# Shaping a helical minibinder against the UPF0122 protein GX229_07840

The starting design is a 69-residue minibinder that lays two helices against its target, the UPF0122 protein GX229_07840 from Syntrophomonadaceae.

Target sequence: MIEKTEKIIMLKDFYGPLLTEKQQDVLNLYYENDWSLSEIADSMKISRQGVHDLIKRAELSLLDYEQRLGLLERFSLTRDCLEQVFALLQGKNSIEEAQIDKVLKLLREVDKLI

Starting design: MSKKRKKEKLEEVLKELIELYERNKKKLKEKVKAYGNNPGGRQVVFVFEYFSKKFSKLIDRLIELLKKL

Predicted starting complex, target first:
Amino acid sequence: MIEKTEKIIMLKDFYGPLLTEKQQDVLNLYYENDWSLSEIADSMKISRQGVHDLIKRAELSLLDYEQRLGLLERFSLTRDCLEQVFALLQGKNSIEEAQIDKVLKLLREVDKLI
Amino acid sequence: MSKKRKKEKLEEVLKELIELYERNKKKLKEKVKAYGNNPGGRQVVFVFEYFSKKFSKLIDRLIELLKKL
């Protein structure tokens, strides 16, 4: 549930330009501005059910783009690798060779993802 | 680990980061060429530009960290 909302926001960051203007607008109001369905319906002059359907169609389009392009997953995996590199390097006065070798291994994994 | 060997290993890390940075830029150029001349391709290019920008920011942060070591 919480993961769905966060995932949709990230998908919108990547794939928002591929949505219609109406779909972009409704997702901005709902997810960015935290508007209720009723507030959006009043603003867009459509029914509350129409807003719900528009949001659902926009979300399904985002998921479909991710299934075809995979950019969010590849970036998430890349970010996870690079955050491990940060943890290995940050604040070290006596970093060991094995830790540096781990950094190099992680960077080579990132190369496979991009 | 000796100071000299540590320096050599950290320089290797920096080299790998720079190569990743440059490969990311090269891949973006390839996507611009593949989609940029097509109807509707500009929106697709924006998507890849966003990915490339987010990646470059992470690499920049790592390079800055290495400069402090």

Binder helix 1 follows the target's C-terminal stretch, covering hydrophobic I100, L104 and L107 and pairing basic side chains with acidic E97, D101 and D111. Helix 2 runs from target F14 and P17, across F75, to L82, F86 and L89.

Each step mutates the current lead, the best design so far. All structures and outcomes here are computational predictions, with no experiment to confirm them.

## The hydrophobic surface from target L82 to I100

Step 1 changes L to M at position 62 and is predicted to be severely damaging. The binder's leucine, on helix 2, rests against target L82, V85 and F86; with methionine, no reliable binding pose emerges. This patch may prefer a compact, branched side chain to a longer, flexible one. The mutation is dropped.

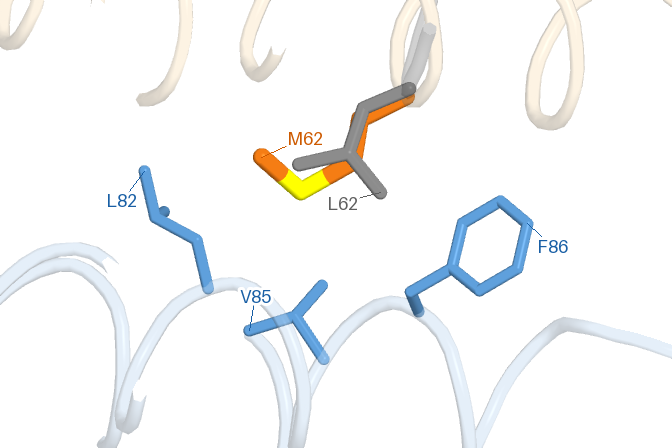
L to M at position 62 beside target L82, V85 and F86, with the old side chain gray, the new one orange and target residues blue. Each close-up shows one of several predicted models, with close polar atoms joined by dashes; the description keeps to bonds found in a majority of the models.

In step 2, L to Y at position 10 is predicted to be advantageous. Leucine on helix 1 meets target I100, whereas tyrosine also reaches I95 in the neighboring target loop. The larger ring plausibly covers more hydrophobic surface, although some contacts elsewhere lapse. The Y10 design becomes the current lead.

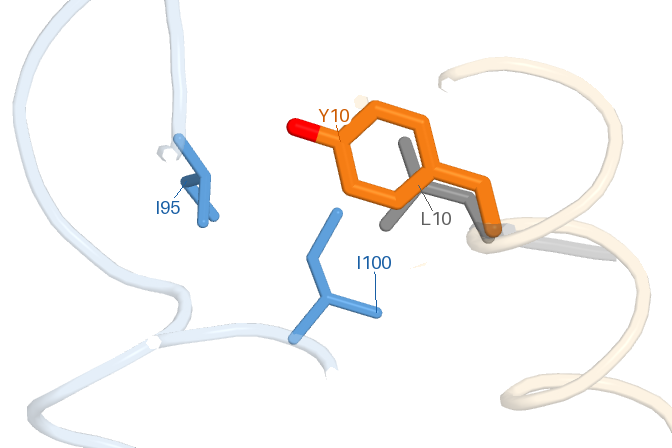
L to Y at position 10, with target I95 and I100.

## The charged borders

Step 3 combines K to R at position 9, R to G at position 23, K to E at position 27 and R to K at position 61. The set is predicted to be severely damaging. In the current lead, binder K9 forms salt bridges with target E97 and D101, binder R23 with D111, and binder R61 with E83, while binder K27 hydrogen-bonds to the backbone of target I114.

The variant has no dependable pose and is discarded. Glycine may weaken helix 1, and glutamate may be repelled by the target's acidic end, but this step cannot separate the causes.

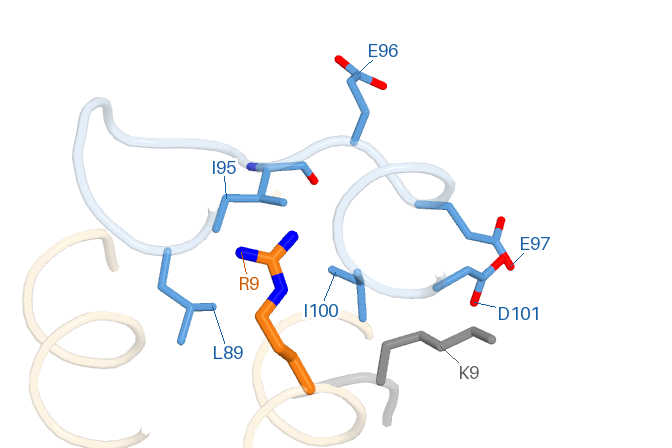
K to R at position 9, with the variant laid onto the earlier pose near target E97, I100 and D101.

Step 4 makes only the change of R to K at position 61, which is predicted to be tolerated. The salt bridge to target E83 gives way to packing against target F86, with little net effect, so the current lead keeps R61. This mutation alone is unlikely to explain step 3.

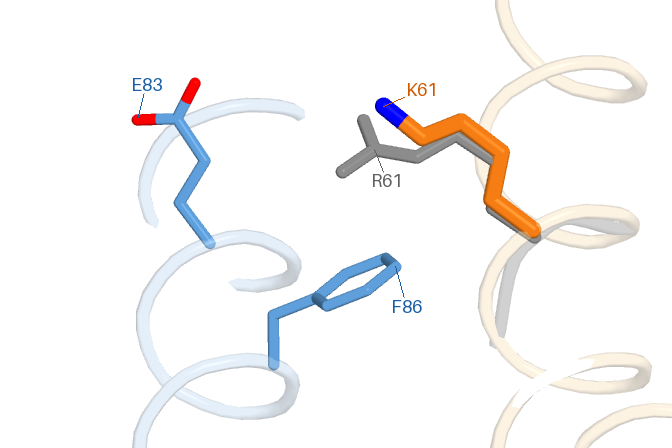
R to K at position 61, with target E83 and F86.

## The binder's ends and the target loop

Step 5 pairs L to I at position 62 with L to Q at position 69, and the pair is predicted to be advantageous. Isoleucine keeps leucine's contacts with target L82, V85 and F86, but branches closer to the backbone. At the binder's tip, glutamine only grazes target L89, where leucine had packed. A better fit at 62 or a polar terminus could be responsible. Both mutations enter the current lead.

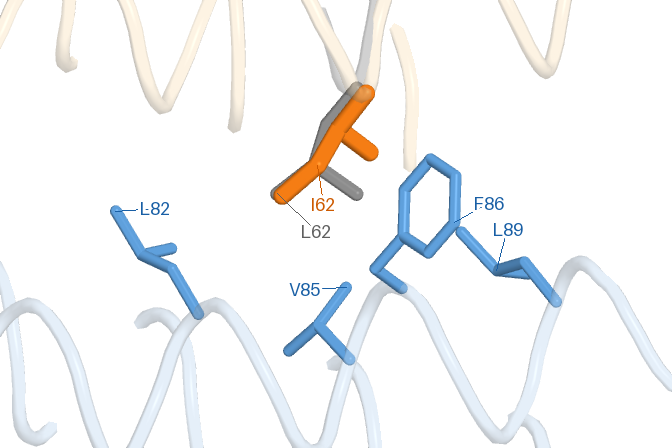
L to I at position 62, with target L82, V85, F86 and L89.

Together, K to R at position 9 and E to K at position 12 are predicted to be tolerated in step 6. Binder R9 keeps the salt bridge to target E97, loses that to D101 and hydrogen-bonds to the backbone of I95. Binder K12 lies against target L104 as the glutamate did. Nearby packing losses may offset the new bond, and neither mutation is retained.

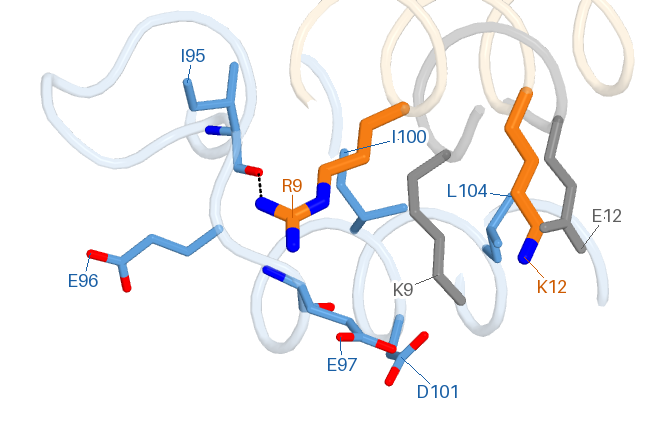
K to R at position 9 and E to K at position 12, with target I95, E97, D101 and L104.

Step 7 introduces Y to W at position 10, E to Q at position 16, I to L at position 62 and L to I at position 66. This combination is predicted to be damaging. Binder W10 adds target L89 to tyrosine's partners, while binder Q16 eases away from target L104. Positions 62 and 66 keep their partners. The contacts do not clearly explain the loss, although reversing part of step 5 may contribute. The current lead stands.

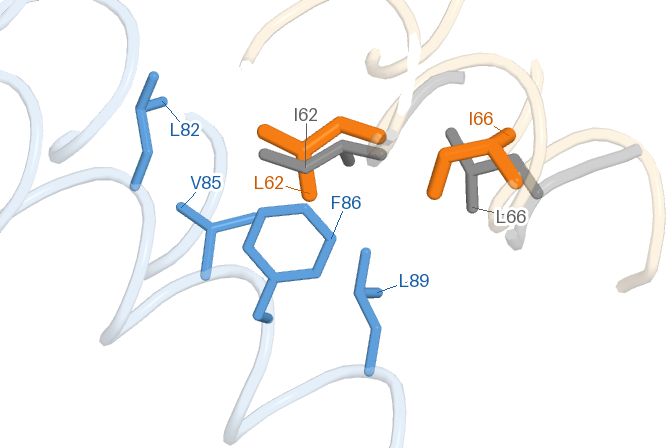
I to L at position 62 and L to I at position 66, with target L82, V85, F86 and L89.

## The central face and the aromatic patch

Step 8 changes L to K at position 17, L to E at position 20, R to K at position 23 and F to S at position 48. The result is predicted to be severely damaging. In the current lead, binder L17 and L20 cover target L107, binder L20 and R23 meet target D111, and binder F48 rests on target L71.

No credible pose remains, and the variant is set aside. Burying charges, placing glutamate near target D111 and removing an aromatic ring are all plausible costs, though none is isolated.

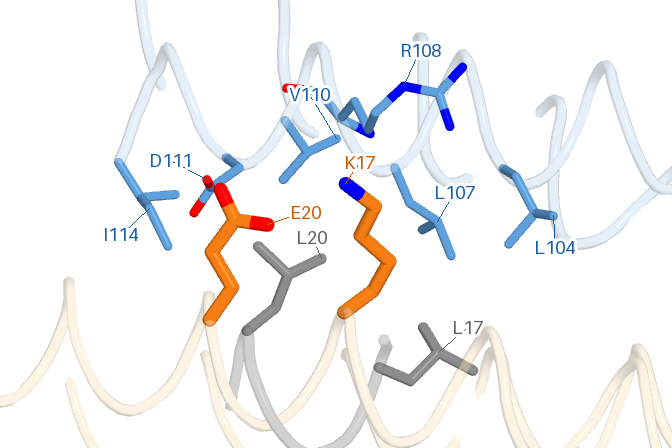
L to E at position 20 and L to K at position 17, with the variant laid onto the earlier pose near target L107, V110 and D111.

In step 9, K to Y at position 9, F to L at position 46, F to M at position 51 and K to V at position 54 are jointly predicted to be damaging. Binder Y9 replaces the salt bridges to target E97 and D101 with hydrogen bonds, and binder L46 loses hold of target P17. Binder M51 keeps target F75 but trades F14 and L71 for T78 and I114, while position 54 moves from target F75 to L82. The whole binder shifts, perhaps because charge pairing and aromatic packing weaken together. None of these mutations is kept.

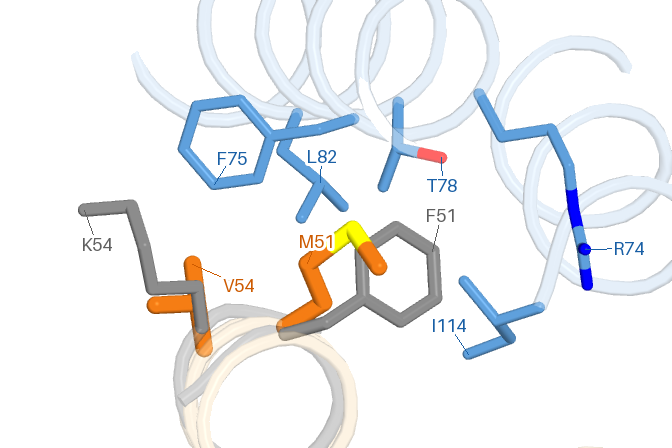
F to M at position 51 and K to V at position 54, with the old binder laid onto the new pose near target F75, T78, L82 and I114.

Step 10, F to A at position 51, is predicted to be tolerated. Alanine loses target F75 but still touches F14 and L71, and binder K54 gains contact with target F14. The ring therefore appears dispensable despite its many neighbors. With no clear gain, F51 stays.

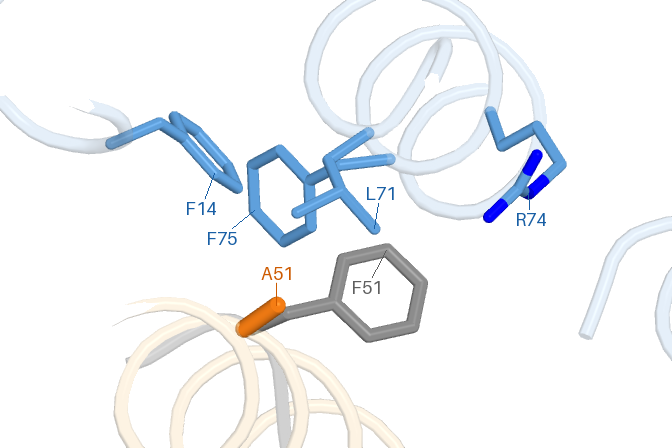
F to A at position 51, with target F14, L71, R74 and F75.

Changing K to R at position 31 in step 11 is predicted to be tolerated. The lysine has no lasting target partner. Arginine hydrogen-bonds to the backbone of target I114 but approaches the positive charge of target R74, and these effects may cancel. The current lead retains K31.

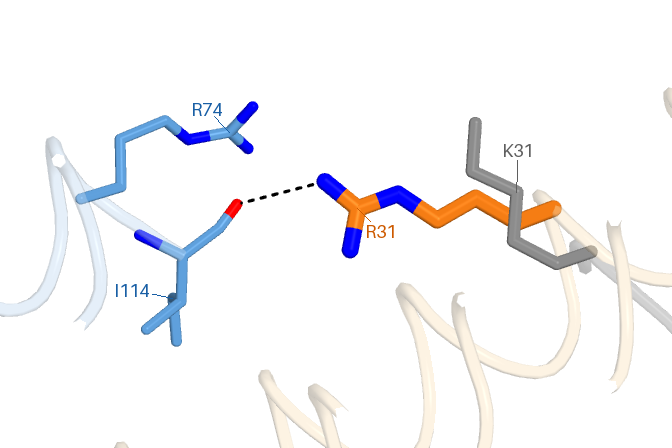
K to R at position 31, with target R74 and I114.

## Along the contact faces of both helices

Step 12 changes V to W at position 13 and is predicted to be severely damaging. Valine sits against target V103 and L104; tryptophan keeps L104 but leaves V103 for E97 and I100. The binder repositions, and its K9 loses the salt bridge to target D101. The site seems too tight for so large a ring, and V13 stays.

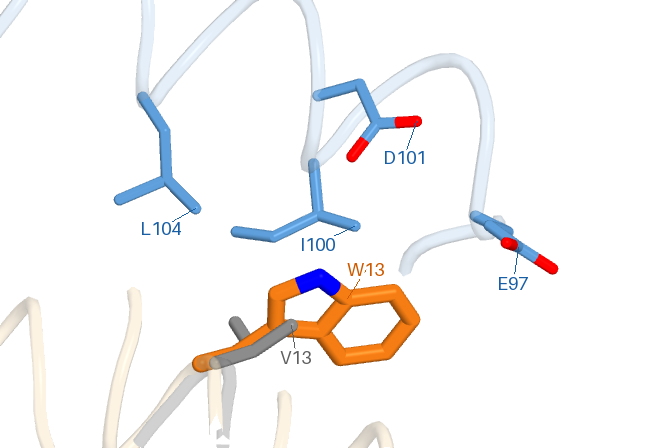
V to W at position 13, with the old binder laid onto the new pose near target E97, I100, D101 and L104.

In step 13, F to Y at position 51 is predicted to be tolerated. Tyrosine lies against target F14, L71 and F75 just as phenylalanine does, with no evident benefit from its hydroxyl. Together with the alanine result, this suggests a permissive position. The current lead is unchanged.

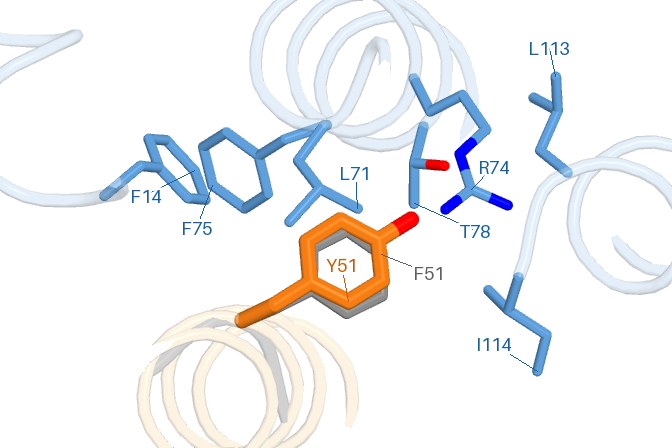
F to Y at position 51, among target residues including F14, L71 and F75.

The mutation in step 14, L to F at position 17, is predicted to be severely damaging. Leucine nestles against target L107, but the phenylalanine variant has no convincing pose. Hydrophobicity alone seems insufficient here, as a rigid ring may not fit leucine's space. L17 is retained.

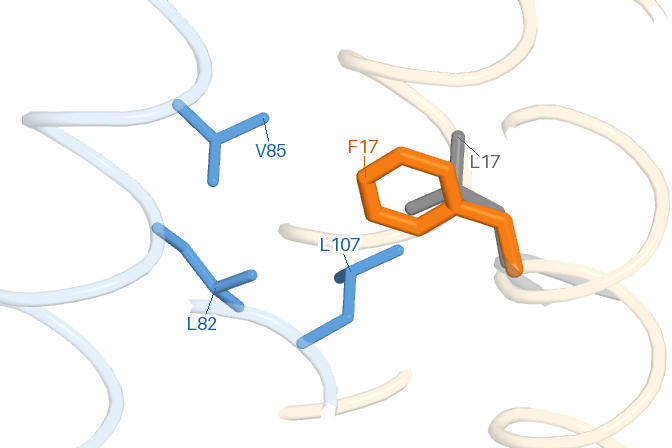
L to F at position 17, with target L82, V85 and L107.

Step 15 changes E to S at position 16, which is predicted to be tolerated. Glutamate leans on target L104, while the shorter serine only brushes L104 and L107. That packing apparently contributes little, and the current lead keeps E16.

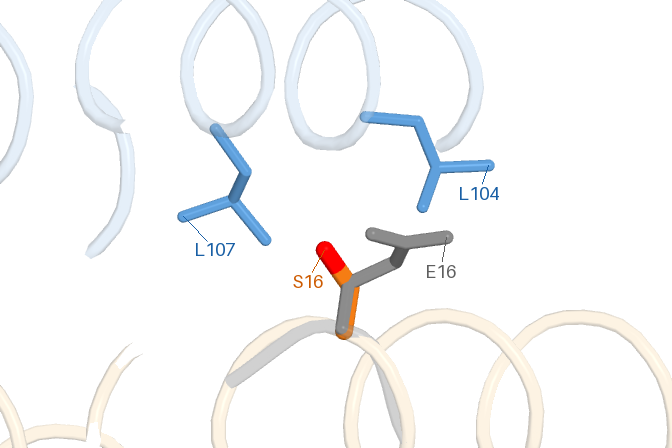
E to S at position 16, with target L104 and L107.

## Around target T78 and the C-terminus

Step 16 combines K to E at position 6, K to R at position 27, K to R at position 54 and F to H at position 55. The set is predicted to be advantageous. Where lysine only skimmed the target loop, binder E6 contacts S94 and hydrogen-bonds to the backbone of I95. Binder R27 keeps lysine's hold on target I114 and adds a salt bridge and a backbone hydrogen bond with D111. Binder R54 stays on target F75.

Binder H55 keeps target T78 and I114, exchanges V110 for F75 and hydrogen-bonds to T78, which a phenylalanine side chain cannot do. The new polar contacts may outweigh losses elsewhere, including binder K9's salt bridge to target D101, but no single mutation can take the credit. All are carried forward.

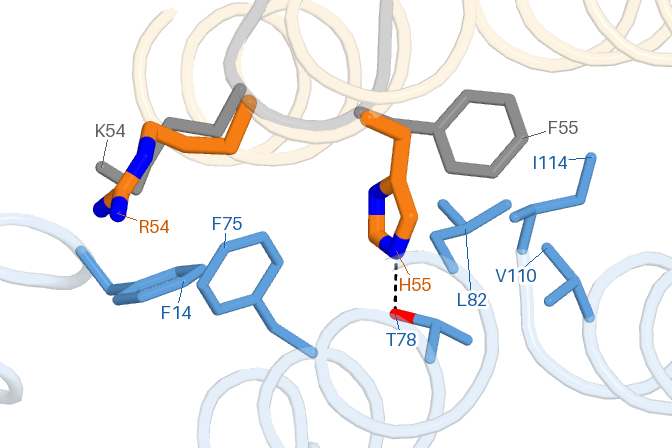
F to H at position 55 and K to R at position 54, with target F75, T78, V110 and I114.

## The whole interface

The design from step 16 is the best overall, carrying E6, Y10, R27, R54, H55, I62 and Q69. It is predicted to be far better than the start, and its interface is modelled with confidence.

Final design: MSKKREKEKYEEVLKELIELYERNKKRLKEKVKAYGNNPGGRQVVFVFEYFSKRHSKLIDRIIELLKKQ

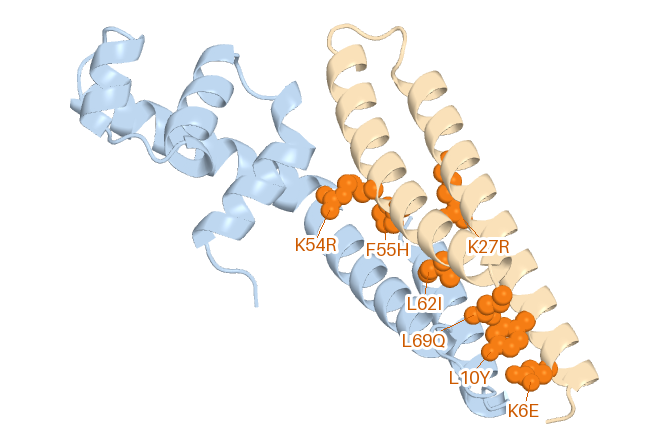
The final complex, with the target pale blue, the binder pale orange and side chains that differ from the start as orange spheres.

The predictions favor a core of compact, branched hydrophobic side chains: binder V13 against target V103 and L104, binder L17 against L107, and binder I62 against L82, V85 and F86. Binder L20 and F48 probably should stay hydrophobic too, though they change only within a group. Beside target I95, tyrosine is favored over leucine at binder position 10.

Around this core, grouped mutations support basic residues at binder positions 9, 23 and 27, facing target E97, D111 and the C-terminus. They also support hydrogen-bonding side chains at binder positions 6 and 55, near the target loop and T78. Binder positions 16, 31, 51 and 61 accept the single substitutions tried, without clear gain.

The predictions most clearly disfavor bulky aromatics at binder positions 13 and 17 and methionine at 62. Less directly, they warn against charges on the hydrophobic face and against removing positive charge near the target's acidic end.